# A nanobody against an AraC/XylS-type helix-turn-helix protein

The starting design was a 124-residue nanobody that sat against its target mainly through CDR3. The target was an HTH araC/xylS-type domain-containing protein from Actinomycetes.

Target sequence: MRCAHGLVRSWVSGVRIRHAQDVLETTDHTVDRIAAQTGFPTTSNFRSQFTQLLGVTPGAYRKVFRPQASRTGA

Starting design: QVQLQESGGGLVQAGGSLRLSCAASGRTLSDYLVGWFRQAPGKEREFVAAIRWRGGGTYDADSVKGRFAISRDNAKNTVYLQMNSLKPEDTAVYYCAANELGLLGPRESLYDYWGQGTQVTVSS

Here is the predicted structure of the unmutated complex.
Amino acid sequence: MRCAHGLVRSWVSGVRIRHAQDVLETTDHTVDRIAAQTGFPTTSNFRSQFTQLLGVTPGAYRKVFRPQASRTGA
Amino acid sequence: QVQLQESGGGLVQAGGSLRLSCAASGRTLSDYLVGWFRQAPGKEREFVAAIRWRGGGTYDADSVKGRFAISRDNAKNTVYLQMNSLKPEDTAVYYCAANELGLLGPRESLYDYWGQGTQVTVSS
Repeated sequence: MRCAHGLVRSWVSGVRIRHAQDVLETTDHTVDRIAAQTGFPTTSNFRSQFTQLLGVTPGAYRKVFRPQASRTGA
Repeated sequence: QVQLQESGGGLVQAGGSLRLSCAASGRTLSDYLVGWFRQAPGKEREFVAAIRWRGGGTYDADSVKGRFAISRDNAKNTVYLQMNSLKPEDTAVYYCAANELGLLGPRESLYDYWGQGTQVTVSS
């Protein structure tokens, strides 16, 4: 951890987004379900934080950054 | 904290191969995502490939899929980018980058640590 209060808040959001990336990569769960599974208060909040941090939407992320060859056939 | 140093760049003929190395020092990469970006003159840095230390997952940009392979050697704390079937459009400075939360994404600001870059030039 670098800085006390600012990094702690960023770290918590980052940890939740990291978990959401795992779920996006390994399942076909809806974005609504993923927001709930990863502890975001609403789907809108999840989409906003995900996009603000990563620069791509959850849907776009799933299409591009899936680790298996299923990104076009799934 | 962690310091990254790229090596292995150079001049290569189209269709040829190169292997880039990214050696980390100061800290082990145990929870990091390590990735490669590249930047051609006048263009923004572009995501190329990444590997998570845990889970072993690898990720490739479409422009390099099937041609580039990322890998790691845990004992050497080093990540490699094997580049095959090189094309003139692969000409760029290649940067190794890391973030300690394991976050994968194309945005440069996600990455806390950067190497100085290694030039790859592919002649036609």

Every structure and binding outcome here was computed rather than measured. Numbering is sequential along each chain, not by an antibody scheme.

Binder leucines supplied the hydrophobic contacts: L101 met target W11, L103 met target I17, R18 and L53, L104 met target Y61 and F65, and L110 met target L53 and L54. From CDR2, binder R52 hydrogen-bonded to target Q21 and formed a salt bridge with target E25, despite lying against the target's like-charged R18.

## 1. Y59->H, G102->W

Binder Y59 grazed target F65, and binder G102 made a backbone hydrogen bond to target R18. Predicted binding deteriorated sharply versus the starting design. No reliable pose emerged, leaving the cause unclear.

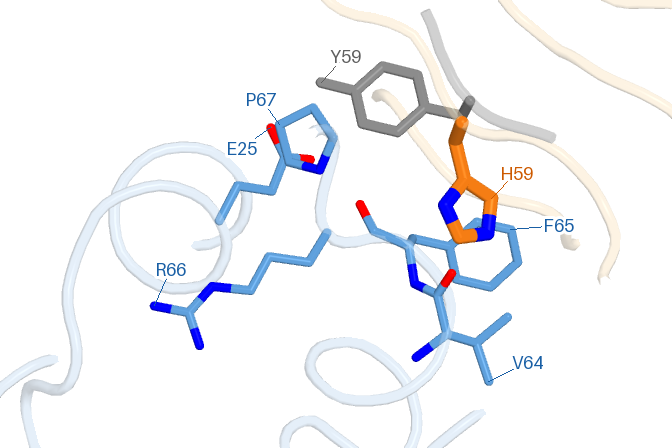
Y59->H overlaid on the earlier pose near target F65, with the old side chain gray, the new orange and target residues blue. Here and below, any dashes link polar atoms that lie close in one sampled model; the text counts only contacts that most of the models share.

## 2. E100->Q, L104->S

Binder E100 had no stable contact, while L104 lay against target Y61 and F65. These substitutions were expected to leave a weaker binder. Q100 reached target W11, and S104 kept a backbone hydrogen bond to target Q21 and added a hydrogen bond to Y61. That polar contact probably could not replace leucine's packing against aromatic rings.

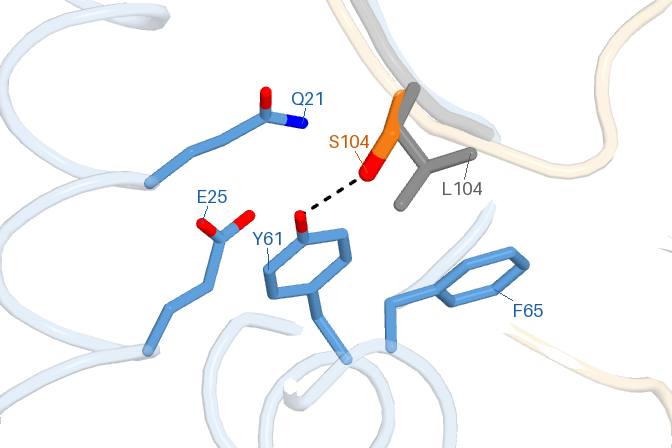
L104->S beside target Q21, Y61 and F65.

## 3. L101->F, L104->F

Binder L101 touched target W11, and L104 touched target Y61 and F65. Compared with the working design, the mutant was predicted to reduce affinity greatly. It could not be placed confidently; perhaps a rigid ring fitted poorly at one or both sites.

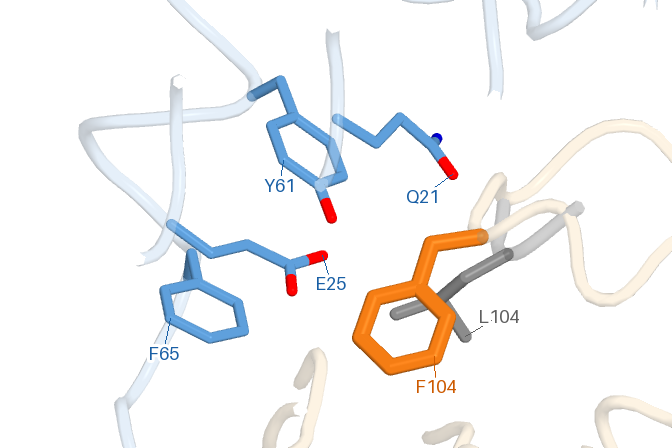
L104->F beside target Y61 and F65.

## 4. R52->G, G102->F

Binder R52 engaged target R18, Q21 and E25, while G102 bonded to target R18. According to the prediction, the mutant was worse at holding the target. F102 retained the backbone bond, but G52 made no lasting contact. Losing arginine's polar network plausibly outweighed new contacts with target L54 and G55.

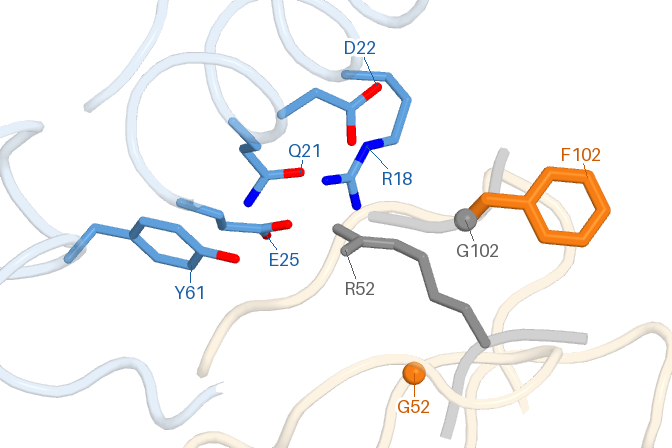
R52->G and G102->F near target R18, Q21 and E25.

## 5. L103->Y, L104->Y

Binder L103 rested on target I17, R18 and L53, and L104 on target Y61 and F65. The predicted outcome was a large loss of affinity. No dependable pose was found, possibly because adjacent tyrosines crowded the interface.

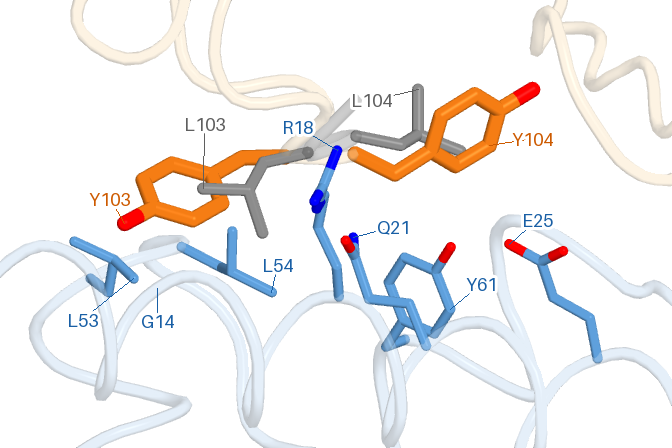
L103->Y and L104->Y near target R18, L53 and Y61.

## 6. R52->Y, L101->I

Binder R52 paired with target E25, and L101 contacted target W11. Modelled binding fell far below the working design's. The pose was uncertain. Tyrosine cannot form the salt bridge, though isoleucine's different branching may also have mattered.

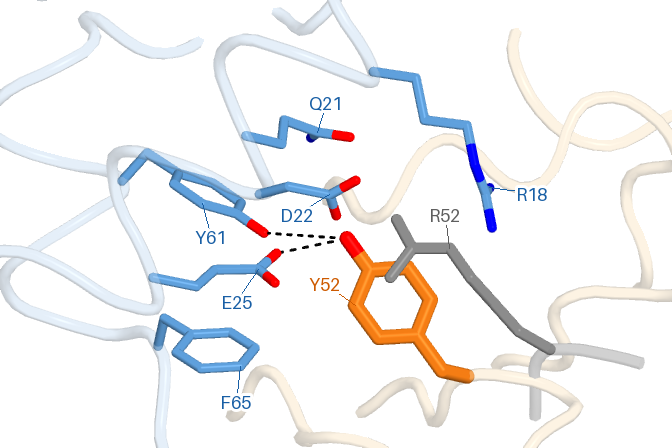
R52->Y near target R18, Q21 and E25.

## 7. Y59->R, Y113->F

Binder Y59 only brushed target F65, and Y113 had no stable partner. The exchange was predicted to give a weaker binder. R59 lay against target V56 and V64, and binder D60 gained a salt bridge with target R66. However, binder P106 left target V56 for L54, which binder L110 no longer touched. That rearrangement may have cost more than it gained.

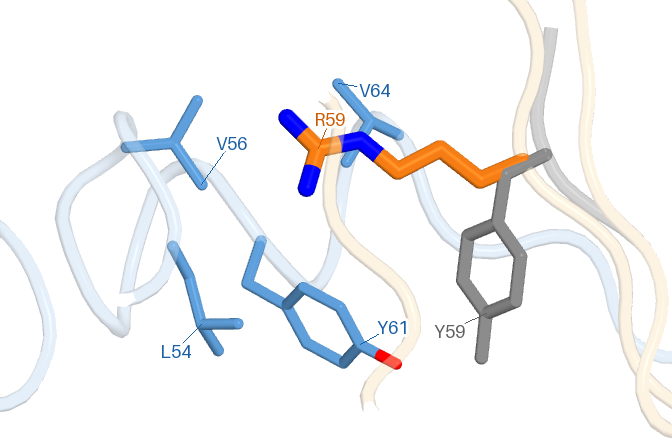
Y59->R near target V56 and V64, with the old binder overlaid on the new pose.

## 8. E100->Q, L101->F, L103->G, D112->N

Binder E100 had no regular contact, L101 met target W11, L103 met target I17, R18 and L53, and D112 formed a salt bridge with target R2. Together, the substitutions were predicted to reduce affinity severely. No credible pose remained. Removing the L103 side chain was a plausible cause, but was not isolated.

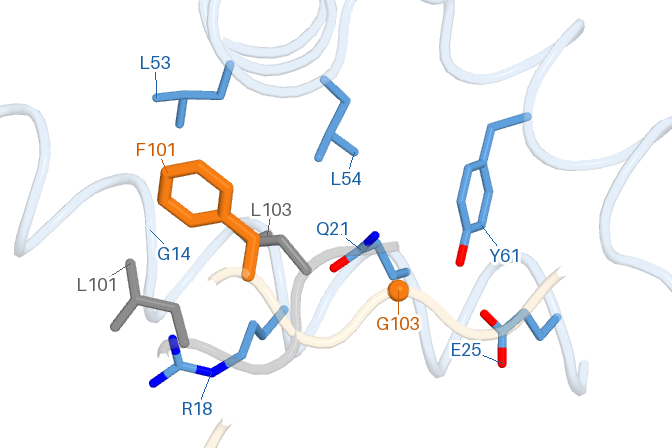
L103->G and L101->F near target G14, R18 and L53.

## 9. Y59->F, L101->F, G102->N, R107->H

Binder Y59 skimmed target F65, L101 touched target W11, G102 bonded to target R18, and R107 bonded to the backbone of target Q52. The prediction made this mutant far worse at holding the target. Without a trustworthy pose, contacts could not explain why.

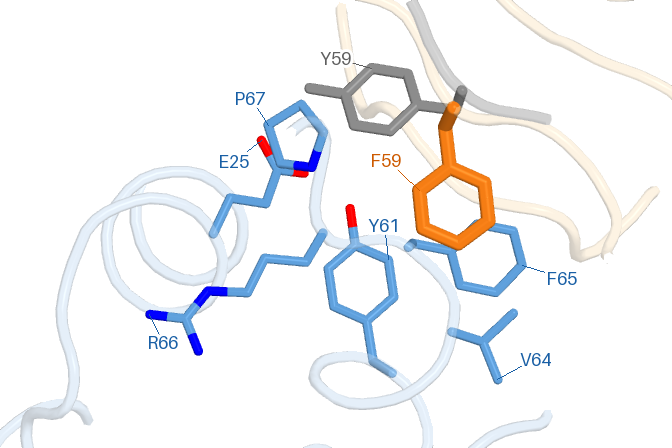
Y59->F overlaid on the earlier pose near target V64 and F65.

## 10. G57->T, E100->Q

Neither binder G57 nor E100 contacted the target consistently. The predicted outcome was a large gain of affinity, and this mutant became the working design.

T57 rested against target P67, and binder T58 gained a backbone-to-backbone hydrogen bond with target Q68, while Q100 found no lasting partner. Threonine offers more surface and less backbone freedom than glycine, so it may have steadied CDR2 against this target loop, although it was not tested alone.

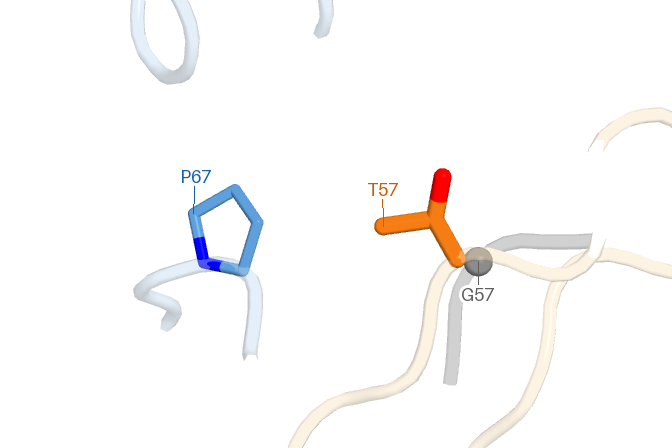
G57->T beside target P67.

## 11. L33->A, T57->S, Q100->E, E108->A

Of these binder residues, only T57 had a stable contact, with target P67. Predicted binding held about steady, and the working design was retained. In a shifted pose, S57 hydrogen-bonded to target E25, binder T58 moved its backbone bond from target Q68 to R66, and binder Y59 reached target Y61 and V64. The new contacts apparently balanced those lost.

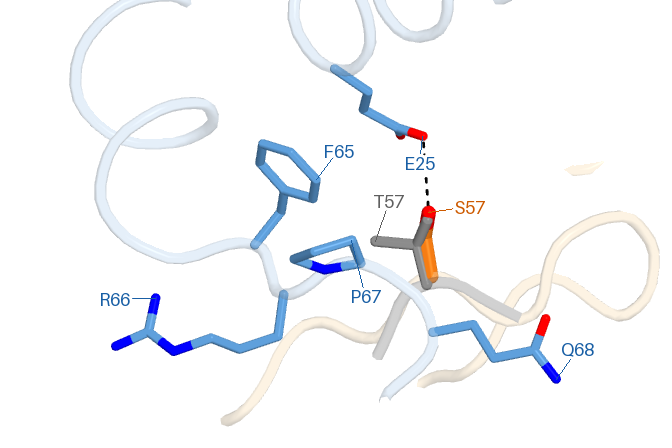
T57->S near target E25 and P67, with the old binder overlaid on the new pose.

## 12. Y59->M, L104->D

In the working design, binder Y59 hydrogen-bonded to target E25 and lay along target F65, R66 and P67, while L104 still met target Y61 and F65. These substitutions were expected to leave a much weaker binder. No convincing pose formed. Burying a carboxylate against aromatic rings was probably costly, as losing tyrosine's contacts may have been.

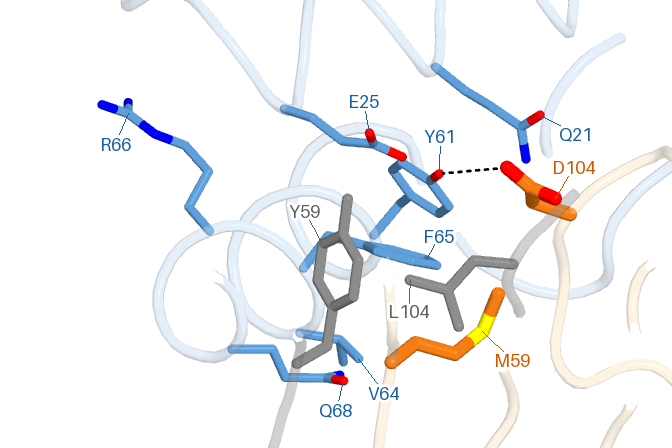
L104->D and Y59->M near target E25, Y61 and F65.

## 13. R52->E, L103->I, L104->P, R107->S

Binder R52 bonded to target Q21, E25 and Y61, the leucines supplied central packing, and R107 bonded to target Q52. The combination was predicted to reduce affinity greatly. Its placement was unresolved. Glutamate could repel target E25, and proline could disturb the backbone that bonded to target Q21.

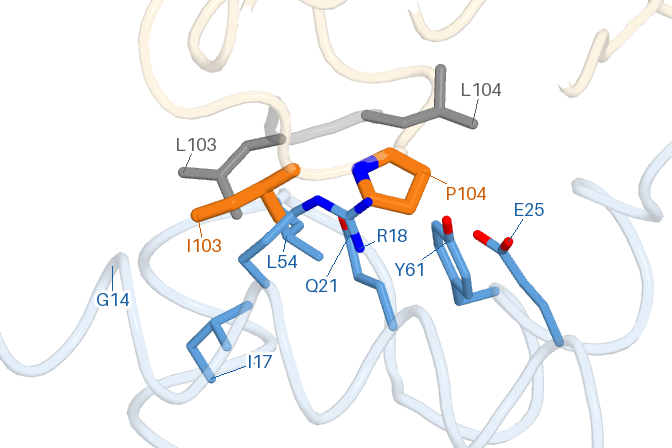
L103->I and L104->P overlaid on the earlier pose near target I17, Q21 and Y61.

## 14. L103->G, P106->L

Binder L103 contacted target I17, R18 and L53, and P106 contacted target V56 and F65. According to the prediction, the mutant held the target far less well. It had no reliable pose. Glycine may have left a hydrophobic gap, though L106 could have contributed.

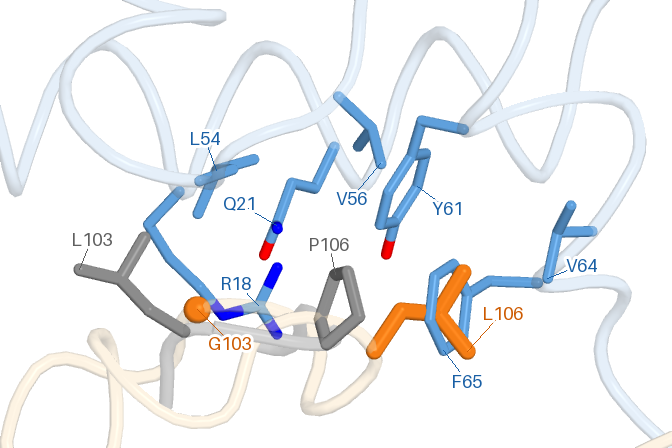
L103->G and P106->L overlaid on the earlier pose near target R18, V56 and F65.

## 15. L33->V, R54->K, G102->E, P106->V

Binder L33 and R54 lacked stable contacts, G102 bonded to target R18, and P106 touched target V56 and F65. The predicted outcome was a gain of affinity, and all four substitutions entered the working design.

The pose shifted. V106 lay against target G55 and V56 and made a backbone-to-backbone hydrogen bond with target L54. Valine has the amide hydrogen that proline lacks, a possible explanation that this mutant did not isolate. E102 kept the backbone bond to target R18, while V33 and K54 remained unengaged. Binder T57 moved to target F65, and T58 bonded to target R66.

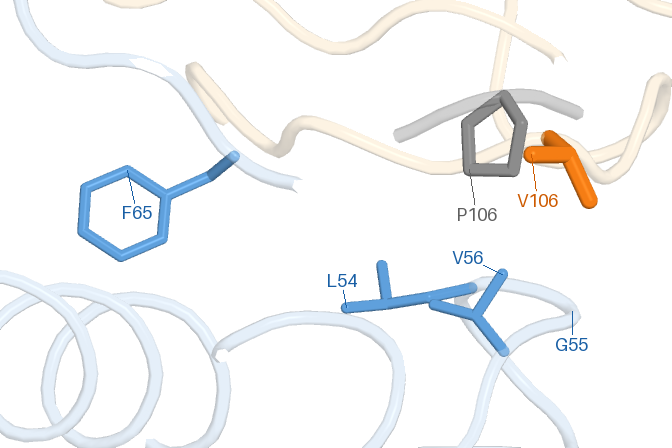
P106->V beside target L54, G55 and V56.

## 16. R52->K, T57->H, L104->I, D112->N

Binder R52 engaged target R18, Q21 and E25, T57 touched target F65, L104 met target Q21 and Y61, and D112 no longer had a stable partner. Computed binding deteriorated sharply versus the working design.

K52 formed salt bridges with target D22 and E25, H57 hydrogen-bonded to target E25, and I104 kept leucine's contacts. Binder E102 traded its backbone bond to target R18 for a salt bridge, and binder R107 lost its backbone bond with target L54. Those backbone bonds may have mattered, but the contacts did not readily explain so large a loss.

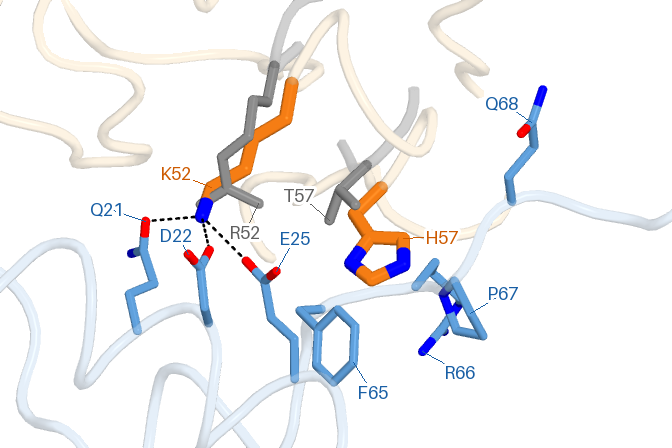
T57->H and R52->K near target D22, E25 and F65.

## 17. R52->F, G55->E

Binder R52 bonded to target Q21 and E25, while binder G55 just reached target Q68. The substitutions were expected to leave a far weaker binder. No dependable pose emerged, plausibly because phenylalanine could make neither of arginine's polar contacts.

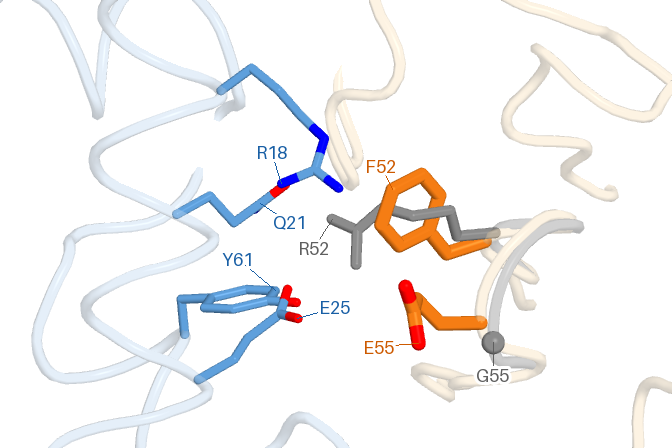
R52->F and G55->E overlaid on the earlier pose near target R18, Q21 and E25.

## What the target wants from a binder

Mutant 15 was the best design, predicted to bind far better than the start. It carried L33->V, R54->K, G57->T, E100->Q, G102->E and P106->V.

Final design: QVQLQESGGGLVQAGGSLRLSCAASGRTLSDYVVGWFRQAPGKEREFVAAIRWKGGTTYDADSVKGRFAISRDNAKNTVYLQMNSLKPEDTAVYYCAANQLELLGVRESLYDYWGQGTQVTVSS

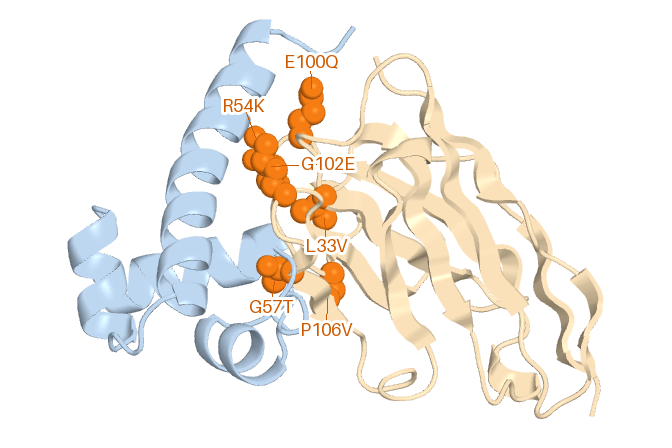
The final complex, with the target pale blue, the binder pale orange and side chains that differ from the start as orange spheres.

The predictions favored leucines at binder positions 101, 103, 104 and 110, covering target W11, I17, L53, L54 and Y61. They also favored keeping binder R52 for target Q21 and E25, Y59 for the patch around target V56 and F65, and R107 for the backbone of target T51, Q52 and L54.

Both predicted gains combined a small branched side chain, binder T57 or V106, with new backbone hydrogen bonds to target loops. The predictions disfavored mutants that replaced binder R52 or Y59, or exchanged the leucines at 101, 103 or 104 for aromatic, polar or tiny residues, or even isoleucine. Because substitutions always came in groups, these preferences for individual positions remain inferences.